Reading an Antibody Interface on an Archaeal DUF5619 Protein

One arginine on this target is within reach of both antibody chains, and much of the modelled interface gathers around it. The target is a DUF5619 domain-containing protein from Archaeoglobi, and the binder is an antibody Fv, a heavy and a light variable domain. Every structure and every binding outcome described here is a computer prediction; nothing was measured at the bench.

Target: MEELIIEKEVEFEEAERIARKMANEKGSAIFLAYHDPKTGLKYPNVDCCGERTWELYAKTRGGNFRVKIGVIEFIFRID
Starting design, heavy then light: VH: EVQLQQSGAELVRPGALVKLSCKASGFTSTEDVVHWVKQRPEQGLELIGWISPEEGLIIYDPKFQDKASITADTSSNTAYLQLSSLTSEDTAVYYCARHDGDFPLYWGQGTTLTVSS VL: DIKMTQSPSSMSASLGESVTITCKASRDIHNQLSWYQQKPWKSPKTLIYYTSRLADGVPSRFSGSGSGQDYSLTISSLESDDTATYYCLQFFDPPFTFGSGTKLELK

Here is the predicted structure of the unmutated complex.
Amino acid sequence: MEELIIEKEVEFEEAERIARKMANEKGSAIFLAYHDPKTGLKYPNVDCCGERTWELYAKTRGGNFRVKIGVIEFIFRID
Amino acid sequence: EVQLQQSGAELVRPGALVKLSCKASGFTSTEDVVHWVKQRPEQGLELIGWISPEEGLIIYDPKFQDKASITADTSSNTAYLQLSSLTSEDTAVYYCARHDGDFPLYWGQGTTLTVSS
Amino acid sequence: DIKMTQSPSSMSASLGESVTITCKASRDIHNQLSWYQQKPWKSPKTLIYYTSRLADGVPSRFSGSGSGQDYSLTISSLESDDTATYYCLQFFDPPFTFGSGTKLELK
Repeated sequence: MEELIIEKEVEFEEAERIARKMANEKGSAIFLAYHDPKTGLKYPNVDCCGERTWELYAKTRGGNFRVKIGVIEFIFRID
Repeated sequence: EVQLQQSGAELVRPGALVKLSCKASGFTSTEDVVHWVKQRPEQGLELIGWISPEEGLIIYDPKFQDKASITADTSSNTAYLQLSSLTSEDTAVYYCARHDGDFPLYWGQGTTLTVSS
Repeated sequence: DIKMTQSPSSMSASLGESVTITCKASRDIHNQLSWYQQKPWKSPKTLIYYTSRLADGVPSRFSGSGSGQDYSLTISSLESDDTATYYCLQFFDPPFTFGSGTKLELK
């Protein structure tokens, strides 16, 4: 999976804004998942299959682009 | 050609357990997802849940979490829907459908389940 | 859960007319919506995915549009074979949810 890493300590809302901007610059982006290990926030928030369910969900839906803003991770599908 | 073959009609009593199957042919994908959909007589469609056998991911609609159990056997290209503690509310046609993880795309023929006292 | 409000619940139309069926989501679903056709005693058939993309083998007289919360299916030049119930599905956020259906009958 292609990955973009931005070394920046920001709150979740700002991290989300940056990640969506970067993904949309790559092409037609579909947001699939996020994980913030500092707070435990994740999307989708599904209690199945262990702690990496958000990542498995994104992979299942064709996720091909990851943006990491500090420790916060976002996964998109770029068409 | 994608083809999905579902198991035959079932007539069961309340409180019973039933296991429905959905076998795919013509597939070579390891990324396939199987959706299960319920349709009560003259009612709309409800997604029960879906399974990604390769990823080991199973997602249920919360309404079905205590009713349904979705499993798969990748060696036989077969997905299963198990329904427990059957009541008249479970009388429905059950569809399986497959795609690469977004939405139902290729549909099976449906299995009629009748729960009758 | 995202609620899908589909309208109308039923309609009648004449051969050759155009009709539009709508689905409204309770939240922005970012174009992650598909449309299905179901004839009596048959399995659903996928018509459109990602709002506007036609599935293989679907005639171009079917079209989809929309964004945000508001989506439409348009069937132009109606044929007798179009008598069916039509459903939308949002696949943005689990659990994925269908609209309640629109029953289309030709006069």

Residues are numbered sequentially along each chain. The arginine is R61, at the end of a target helix that also offers L56, Y57, K59 and T60. In the starting model, heavy D102 forms a salt bridge with R61 and with R77 on a nearby strand, while light Q32 hydrogen-bonds to R61. Heavy W50 lies against Y57 and T60. Each round below changes one or two binder residues in the best design so far.

1. Light H30, in CDR-L1, makes no lasting contact with the target in the starting model. The round tests light H30Y. Can a larger aromatic ring with a hydroxyl find something to hold here? It ranks higher in silico, and the replacement is carried forward. Y30 hydrogen-bonds to the target's E16 and lies against R20 and F31. The likely reason is that tyrosine combines an aromatic face with a polar group, and this patch has uses for both.

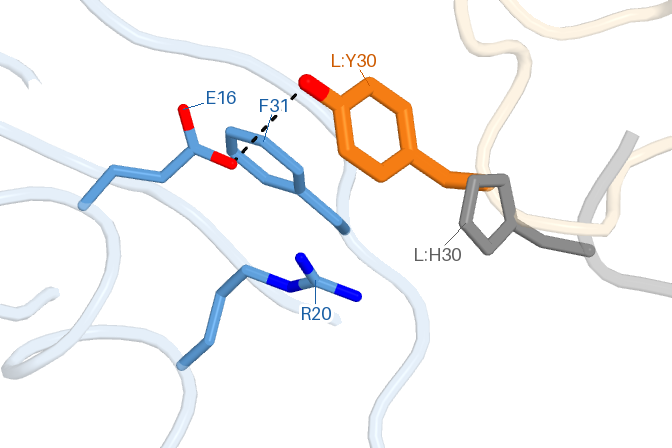
Close-up of light H30Y with target residues E16, R20 and F31 in blue, the old side chain in gray and the new one in orange. Each close-up shows one of several predicted models, with close polar atoms joined by dashes; the text goes by what most predictions agree on, which may be fewer bonds.

2. Two replacements come together: heavy I59V in CDR-H2 and light P94I in CDR-L3. I59 only grazes the target's Y57, whereas P94 rests against P44 and Y57. Would two modest swaps between nonpolar residues pass unnoticed? The pair is predicted to destabilize the complex strongly, so the best design so far stays. Neither new side chain is placed reliably, so their contacts cannot be read. Proline's rigidity may matter in the light-chain loop, but this round cannot separate the two changes.

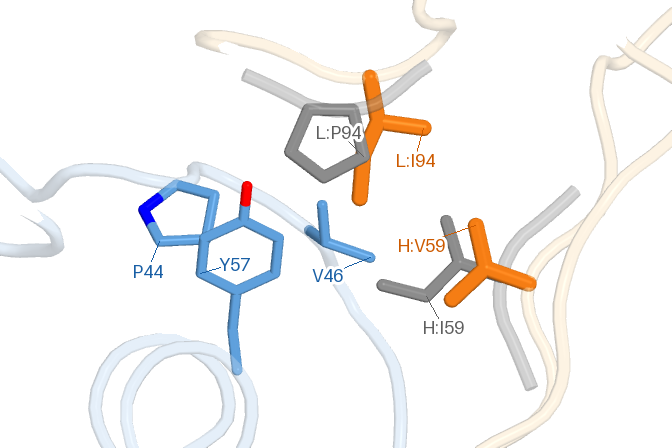
Close-up of light P94I and heavy I59V with target residues P44, V46 and Y57.

3. Light R53, in CDR-L2, sits at the edge of the site, with only slight contact to the target's S28 and D79. The replacement is light R53Y. Does such a lightly engaged residue matter? Predicted binding is far weaker, and R53 is kept. The model gives no dependable position for Y53. A plausible reason is charge: arginine is positive and suits the acidic D79, while tyrosine is neutral.

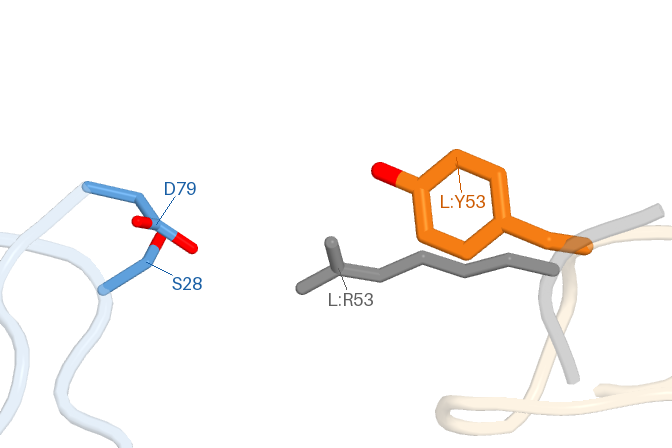
Close-up of light R53Y with target residues S28 and D79.

4. Heavy E55, in CDR-H2, forms a salt bridge with the target's K59 and also touches T60. Its neighbor G56 just brushes C49. Now both change, as heavy E55Y and heavy G56V. Is an aromatic ring worth the loss of a salt bridge? In silico the pair ranks level with the best design so far, which is left unchanged. Y55 keeps contact with K59 and T60 and adds L56, while V56 has no lasting contact. The added nonpolar contact may offset the lost charge pairing, though the two changes are not separated.

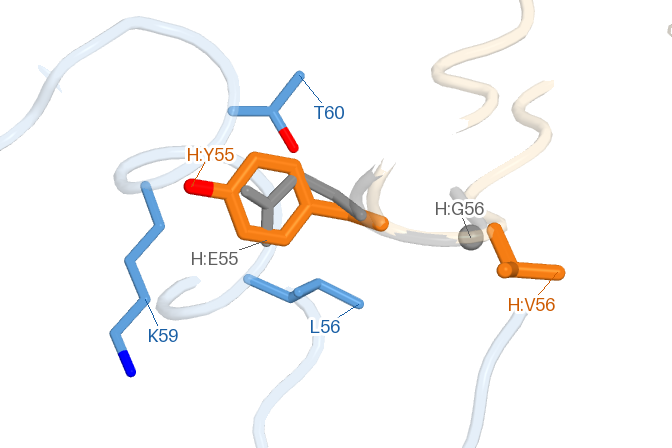
Close-up of heavy E55Y and heavy G56V with target residues L56, K59 and T60.

5. Back to light position 30, where Y30 now hydrogen-bonds to E16 and lies against R20 and F31. The replacement is light Y30L. Is a greasy side chain enough, or does the site need more? The variant underperforms badly in silico, and Y30 stays. L30 has no trustworthy placement. Leucine has neither a ring nor a polar group, so it probably cannot replace what tyrosine provides.

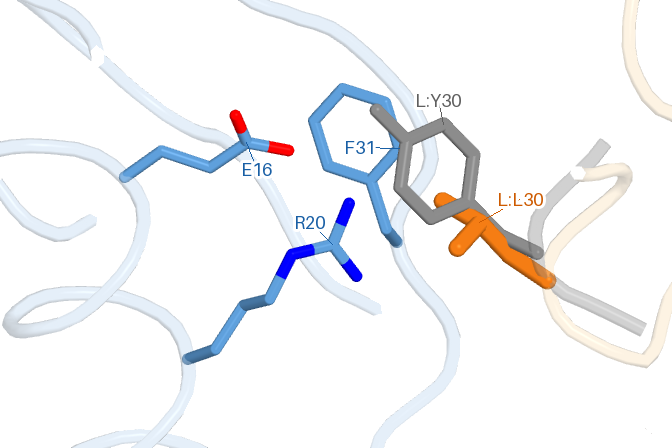
Close-up of light Y30L with target residues E16, R20 and F31.

6. Heavy W50, in CDR-H2, presses its large side chain against the target's Y57 and T60. Heavy W50H puts a smaller, more polar ring in its place. Can histidine cover the same ground? It is predicted to destabilize the complex by a wide margin, and W50 remains. The model does not settle on a pose for H50. The loss of broad nonpolar surface beside Y57 is the likely cause.

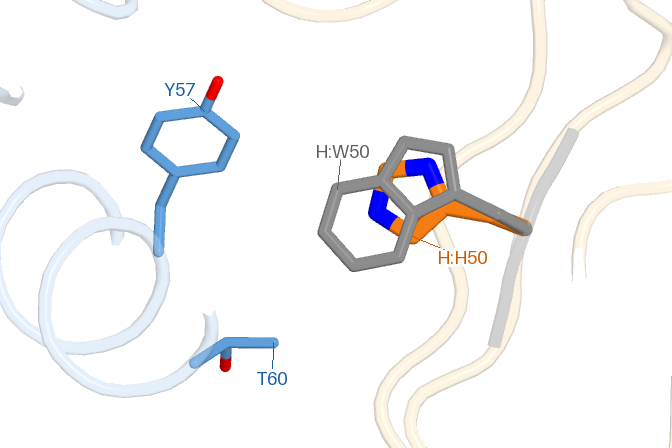
Close-up of heavy W50H, laid onto the earlier design's pose, with target residues Y57 and T60.

7. Heavy E55Y returns, this time beside light P94Y. E55 still pairs with K59 and touches T60; P94 still rests against P44 and Y57. Will the new partner change the result? Yes: predicted binding is far weaker, and neither replacement is kept. Both new tyrosines lack a reliable pose. Since E55Y held level beside G56V, suspicion falls on the bulky side chain at light 94, but no variant tests that change alone.

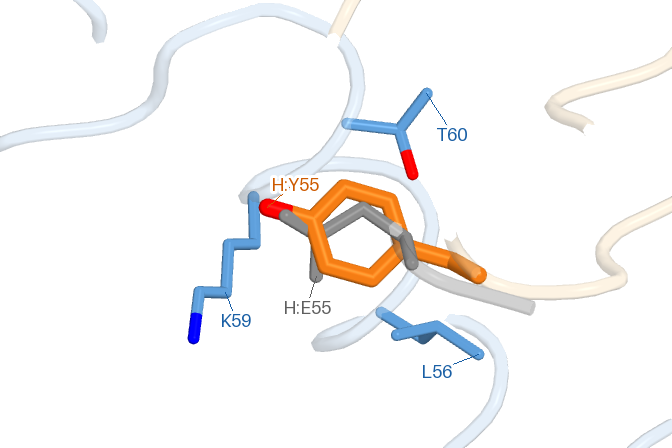
Close-up of heavy E55Y with target residues L56, K59 and T60.

8. Light R27, in CDR-L1, hydrogen-bonds to the target's Y43 and lies against it. It becomes serine as light R27S, while light P94T removes the proline next to P44 and Y57. Could two small polar residues do the work? This pair ranks far lower in silico, and the best design so far stands. No contacts can be read with confidence for S27 or T94. Serine is probably too short to replace arginine's reach to Y43, yet the loss of P94 may be just as important.

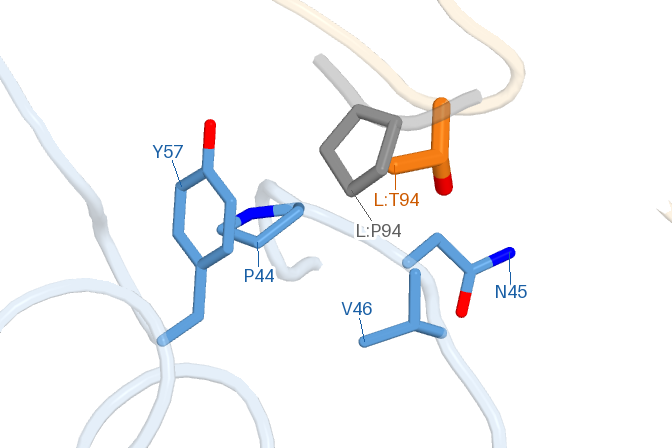
Close-up of light P94T, laid onto the earlier design's pose, with target residues P44, N45, V46 and Y57.

9. Heavy D102, in CDR-H3, forms salt bridges with R61 and R77 on the target. Heavy D102Y takes away its charge, while light Y30H undoes the contacts with E16, R20 and F31. How much can the design lose at once? A great deal: the complex is predicted to be strongly destabilized, and both residues are retained. Neither replacement is confidently placed. Losing a negative charge beside two arginines is a likely contributor, but the share of each change is unknown.

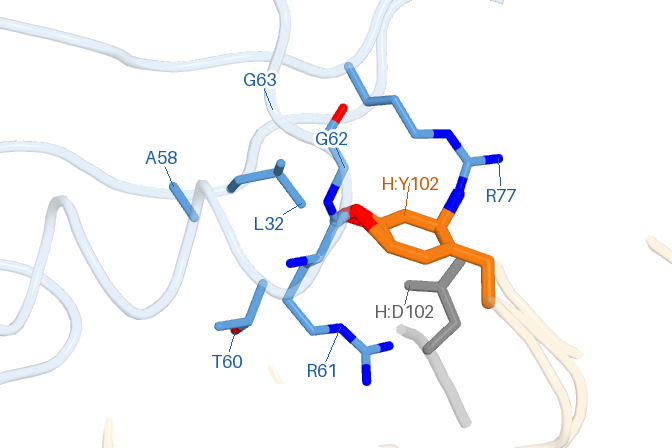
Close-up of heavy D102Y with target residues L32, A58, T60, R61, G62, G63 and R77.

10. Heavy E55 is replaced alone, as heavy E55F. The old residue has its salt bridge with K59 and its contact with T60; phenylalanine has no charge and no hydroxyl. Is that a fair exchange? This variant outperforms the best design so far in silico and is carried forward. F55 lies against L56, K59 and T60. Nonpolar contact with L56 probably more than repays the lost salt bridge. Y55 showed the same contacts beside G56V, so contacts alone do not explain why that pair only held level.

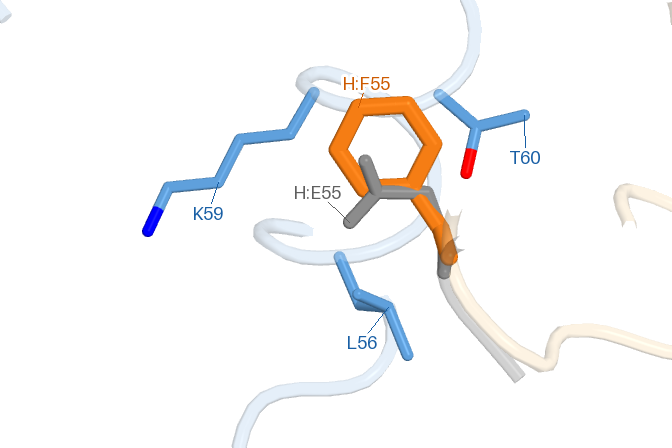
Close-up of heavy E55F with target residues L56, K59 and T60.

11. Light D93, in CDR-L3, leans on the target's Y43. Light D93G removes the side chain altogether. What could be gained by taking atoms away? Predicted binding is much stronger, and glycine is carried forward. Yet the visible contacts shrink: G93 has only slight contact with Y43 and Y57, and light R27 loses its hydrogen bond to Y43 and its packing there. The contacts therefore do not explain the gain. Glycine's small size and flexibility may let the loop settle better, but that is a guess.

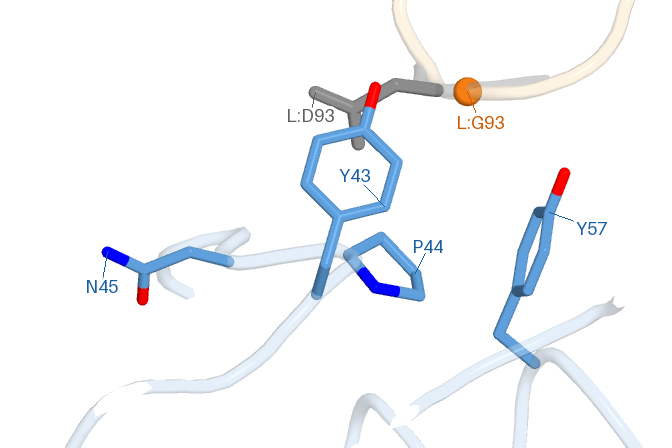
Close-up of light D93G with target residues Y43, P44, N45 and Y57.

12. Light Y30E and light F92Y are tried together. Y30 hydrogen-bonds to E16 and lies against E16, R20 and F31; F92 lies against Y43, and its backbone hydrogen-bonds to Y57. Can an acid stand in for tyrosine if the other aromatic ring is kept and given a hydroxyl? The result is a tie in silico, so the earlier residues stay. E30 forms a salt bridge with R20, and Y92 touches F31 and Y43. That new charge pairing may make up for the lost tyrosine contacts, though F92Y could also contribute.

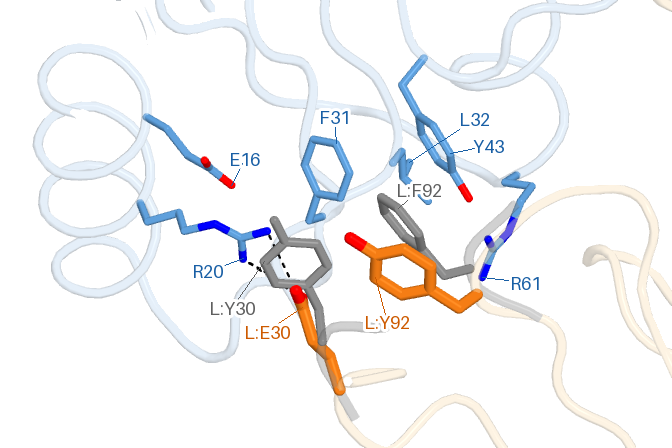
Close-up of light F92Y and light Y30E with target residues E16, R20, F31, L32, Y43 and R61.

13. Light F91, in CDR-L3, reaches R61 through a hydrogen bond from its backbone. The replacement is light F91Y. Should a changed side chain matter when the backbone makes the contact? Here it makes no real difference to the predicted ranking, and F91 is kept. Y91 holds the same backbone hydrogen bond, which likely explains the small effect. Nearby, light Y50 trades its hydrogen bond to R77 for one to the backbone of A29.

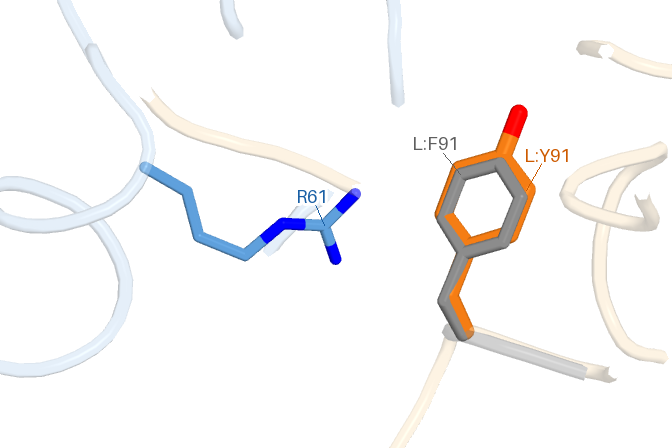
Close-up of light F91Y with target residue R61.

14. Heavy L57, in CDR-H2, lies against C49, L56 and Y57, while light P95, in CDR-L3, has no lasting target contact. They change together as heavy L57M and light P95Y. Can both loops find more surface? The pair is predicted to stabilize the complex further, and both replacements are carried forward. M57 keeps its three contacts and adds T60; Y95 reaches V46. Other contacts shift too, including the loss of D102's salt bridge with R61. Greater nonpolar coverage is the probable benefit, but credit cannot be divided between the two.

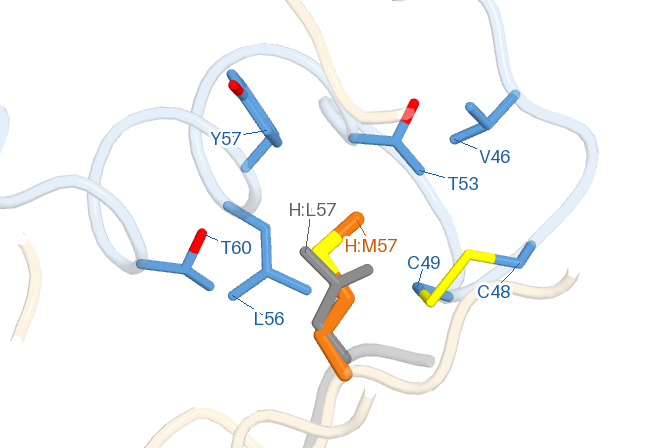
Close-up of heavy L57M with target residues V46, C48, C49, T53, L56, Y57 and T60.

15. Heavy H99, in CDR-H3, makes only slight contact with T60 and R61. Heavy H99E places an acid near that arginine. Does opposite charge guarantee a new salt bridge? Evidently not: the variant ranks about equal in silico, and H99 stays. E99 settles on no target residue. Light R27 gains a hydrogen bond to Y34, while heavy W50 loses contact with T60 and heavy F103 with R61. These gains and losses may roughly cancel.

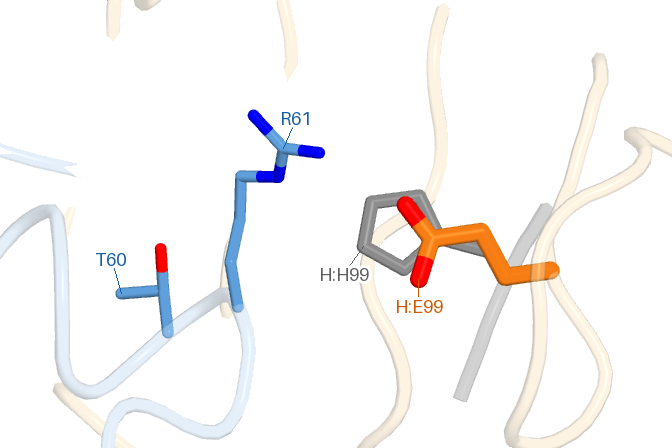
Close-up of heavy H99E with target residues T60 and R61.

16. Light F92 lies against Y43 and hydrogen-bonds to it through its backbone. Light F92V keeps a nonpolar side chain but removes the ring. Is greasiness alone sufficient? The model says no: predicted binding drops sharply, and F92 remains. V92 still touches Y43, but its backbone hydrogen bond moves to Y57. Light Q32 and Y50 both lose hydrogen bonds to R61, despite some new contacts elsewhere. Valine's smaller, non-aromatic side chain probably supports this region less well.

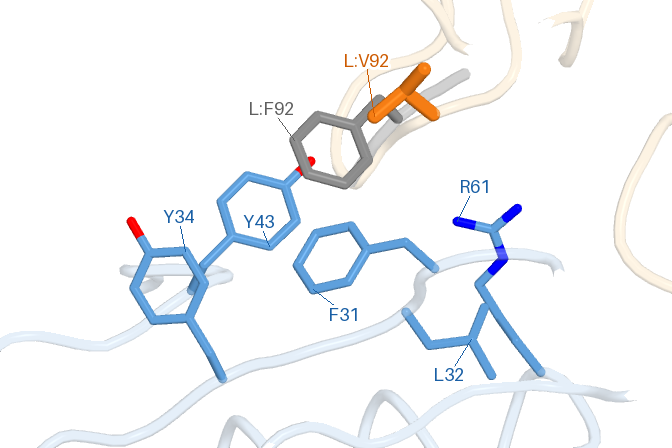
Close-up of light F92V with target residues F31, L32, Y34, Y43 and R61.

17. Heavy F103, in CDR-H3, lies against R61, and light P94 against P44 and Y57. Heavy F103L and light P94Y replace both. Can leucine and tyrosine share the work differently? The pair ranks far lower in silico, and neither is adopted. Neither new side chain has a dependable pose. Losing the ring beside R61 may hurt, but the change at P94 is an equally open suspect.

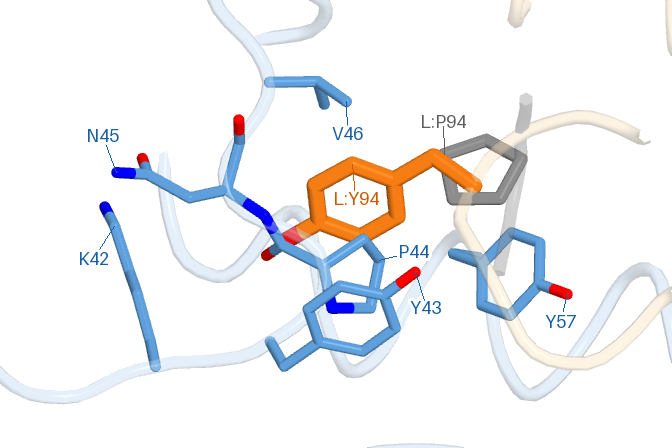
Close-up of light P94Y, laid onto the earlier design's pose, with target residues K42, Y43, P44, N45, V46 and Y57.

The overall best is the design from round 14, predicted to bind far more strongly than the start. It carries heavy E55F and L57M with light H30Y, D93G and P95Y.

Final design, heavy then light: VH: EVQLQQSGAELVRPGALVKLSCKASGFTSTEDVVHWVKQRPEQGLELIGWISPEFGMIIYDPKFQDKASITADTSSNTAYLQLSSLTSEDTAVYYCARHDGDFPLYWGQGTTLTVSS VL: DIKMTQSPSSMSASLGESVTITCKASRDIYNQLSWYQQKPWKSPKTLIYYTSRLADGVPSRFSGSGSGQDYSLTISSLESDDTATYYCLQFFGPYFTFGSGTKLELK

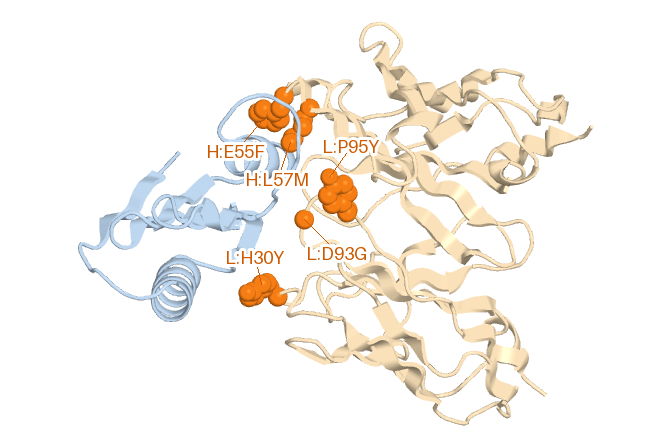
The whole final complex, with the target in pale blue, the binder in pale orange and the side chains that differ from the start as orange spheres.

What does this target want from a binder? Along the helix with L56, Y57 and T60, the predictions favor broad nonpolar side chains from the heavy chain: W50, F55 and, with less certainty, M57. Near R61 and R77, they favor keeping the acidic D102 and aromatic F103, though both were replaced only alongside other residues. An added acid at heavy 99 brings no predicted gain.

On the light chain, Y30 suits E16, R20 and F31; leucine is a poor substitute, while glutamate remains possible but was tested only beside F92Y. R53 should keep its positive charge near D79. An aromatic residue is favored at 92, and glycine at 93. P94 is best left alone: every pair that replaced it fared far worse, although it was never changed by itself. Y95 may help by reaching V46, but it arrived with M57. Above all, the predictions favor avoiding the loss of aromatic surface at heavy 50 and light 92, and of positive charge at light 53.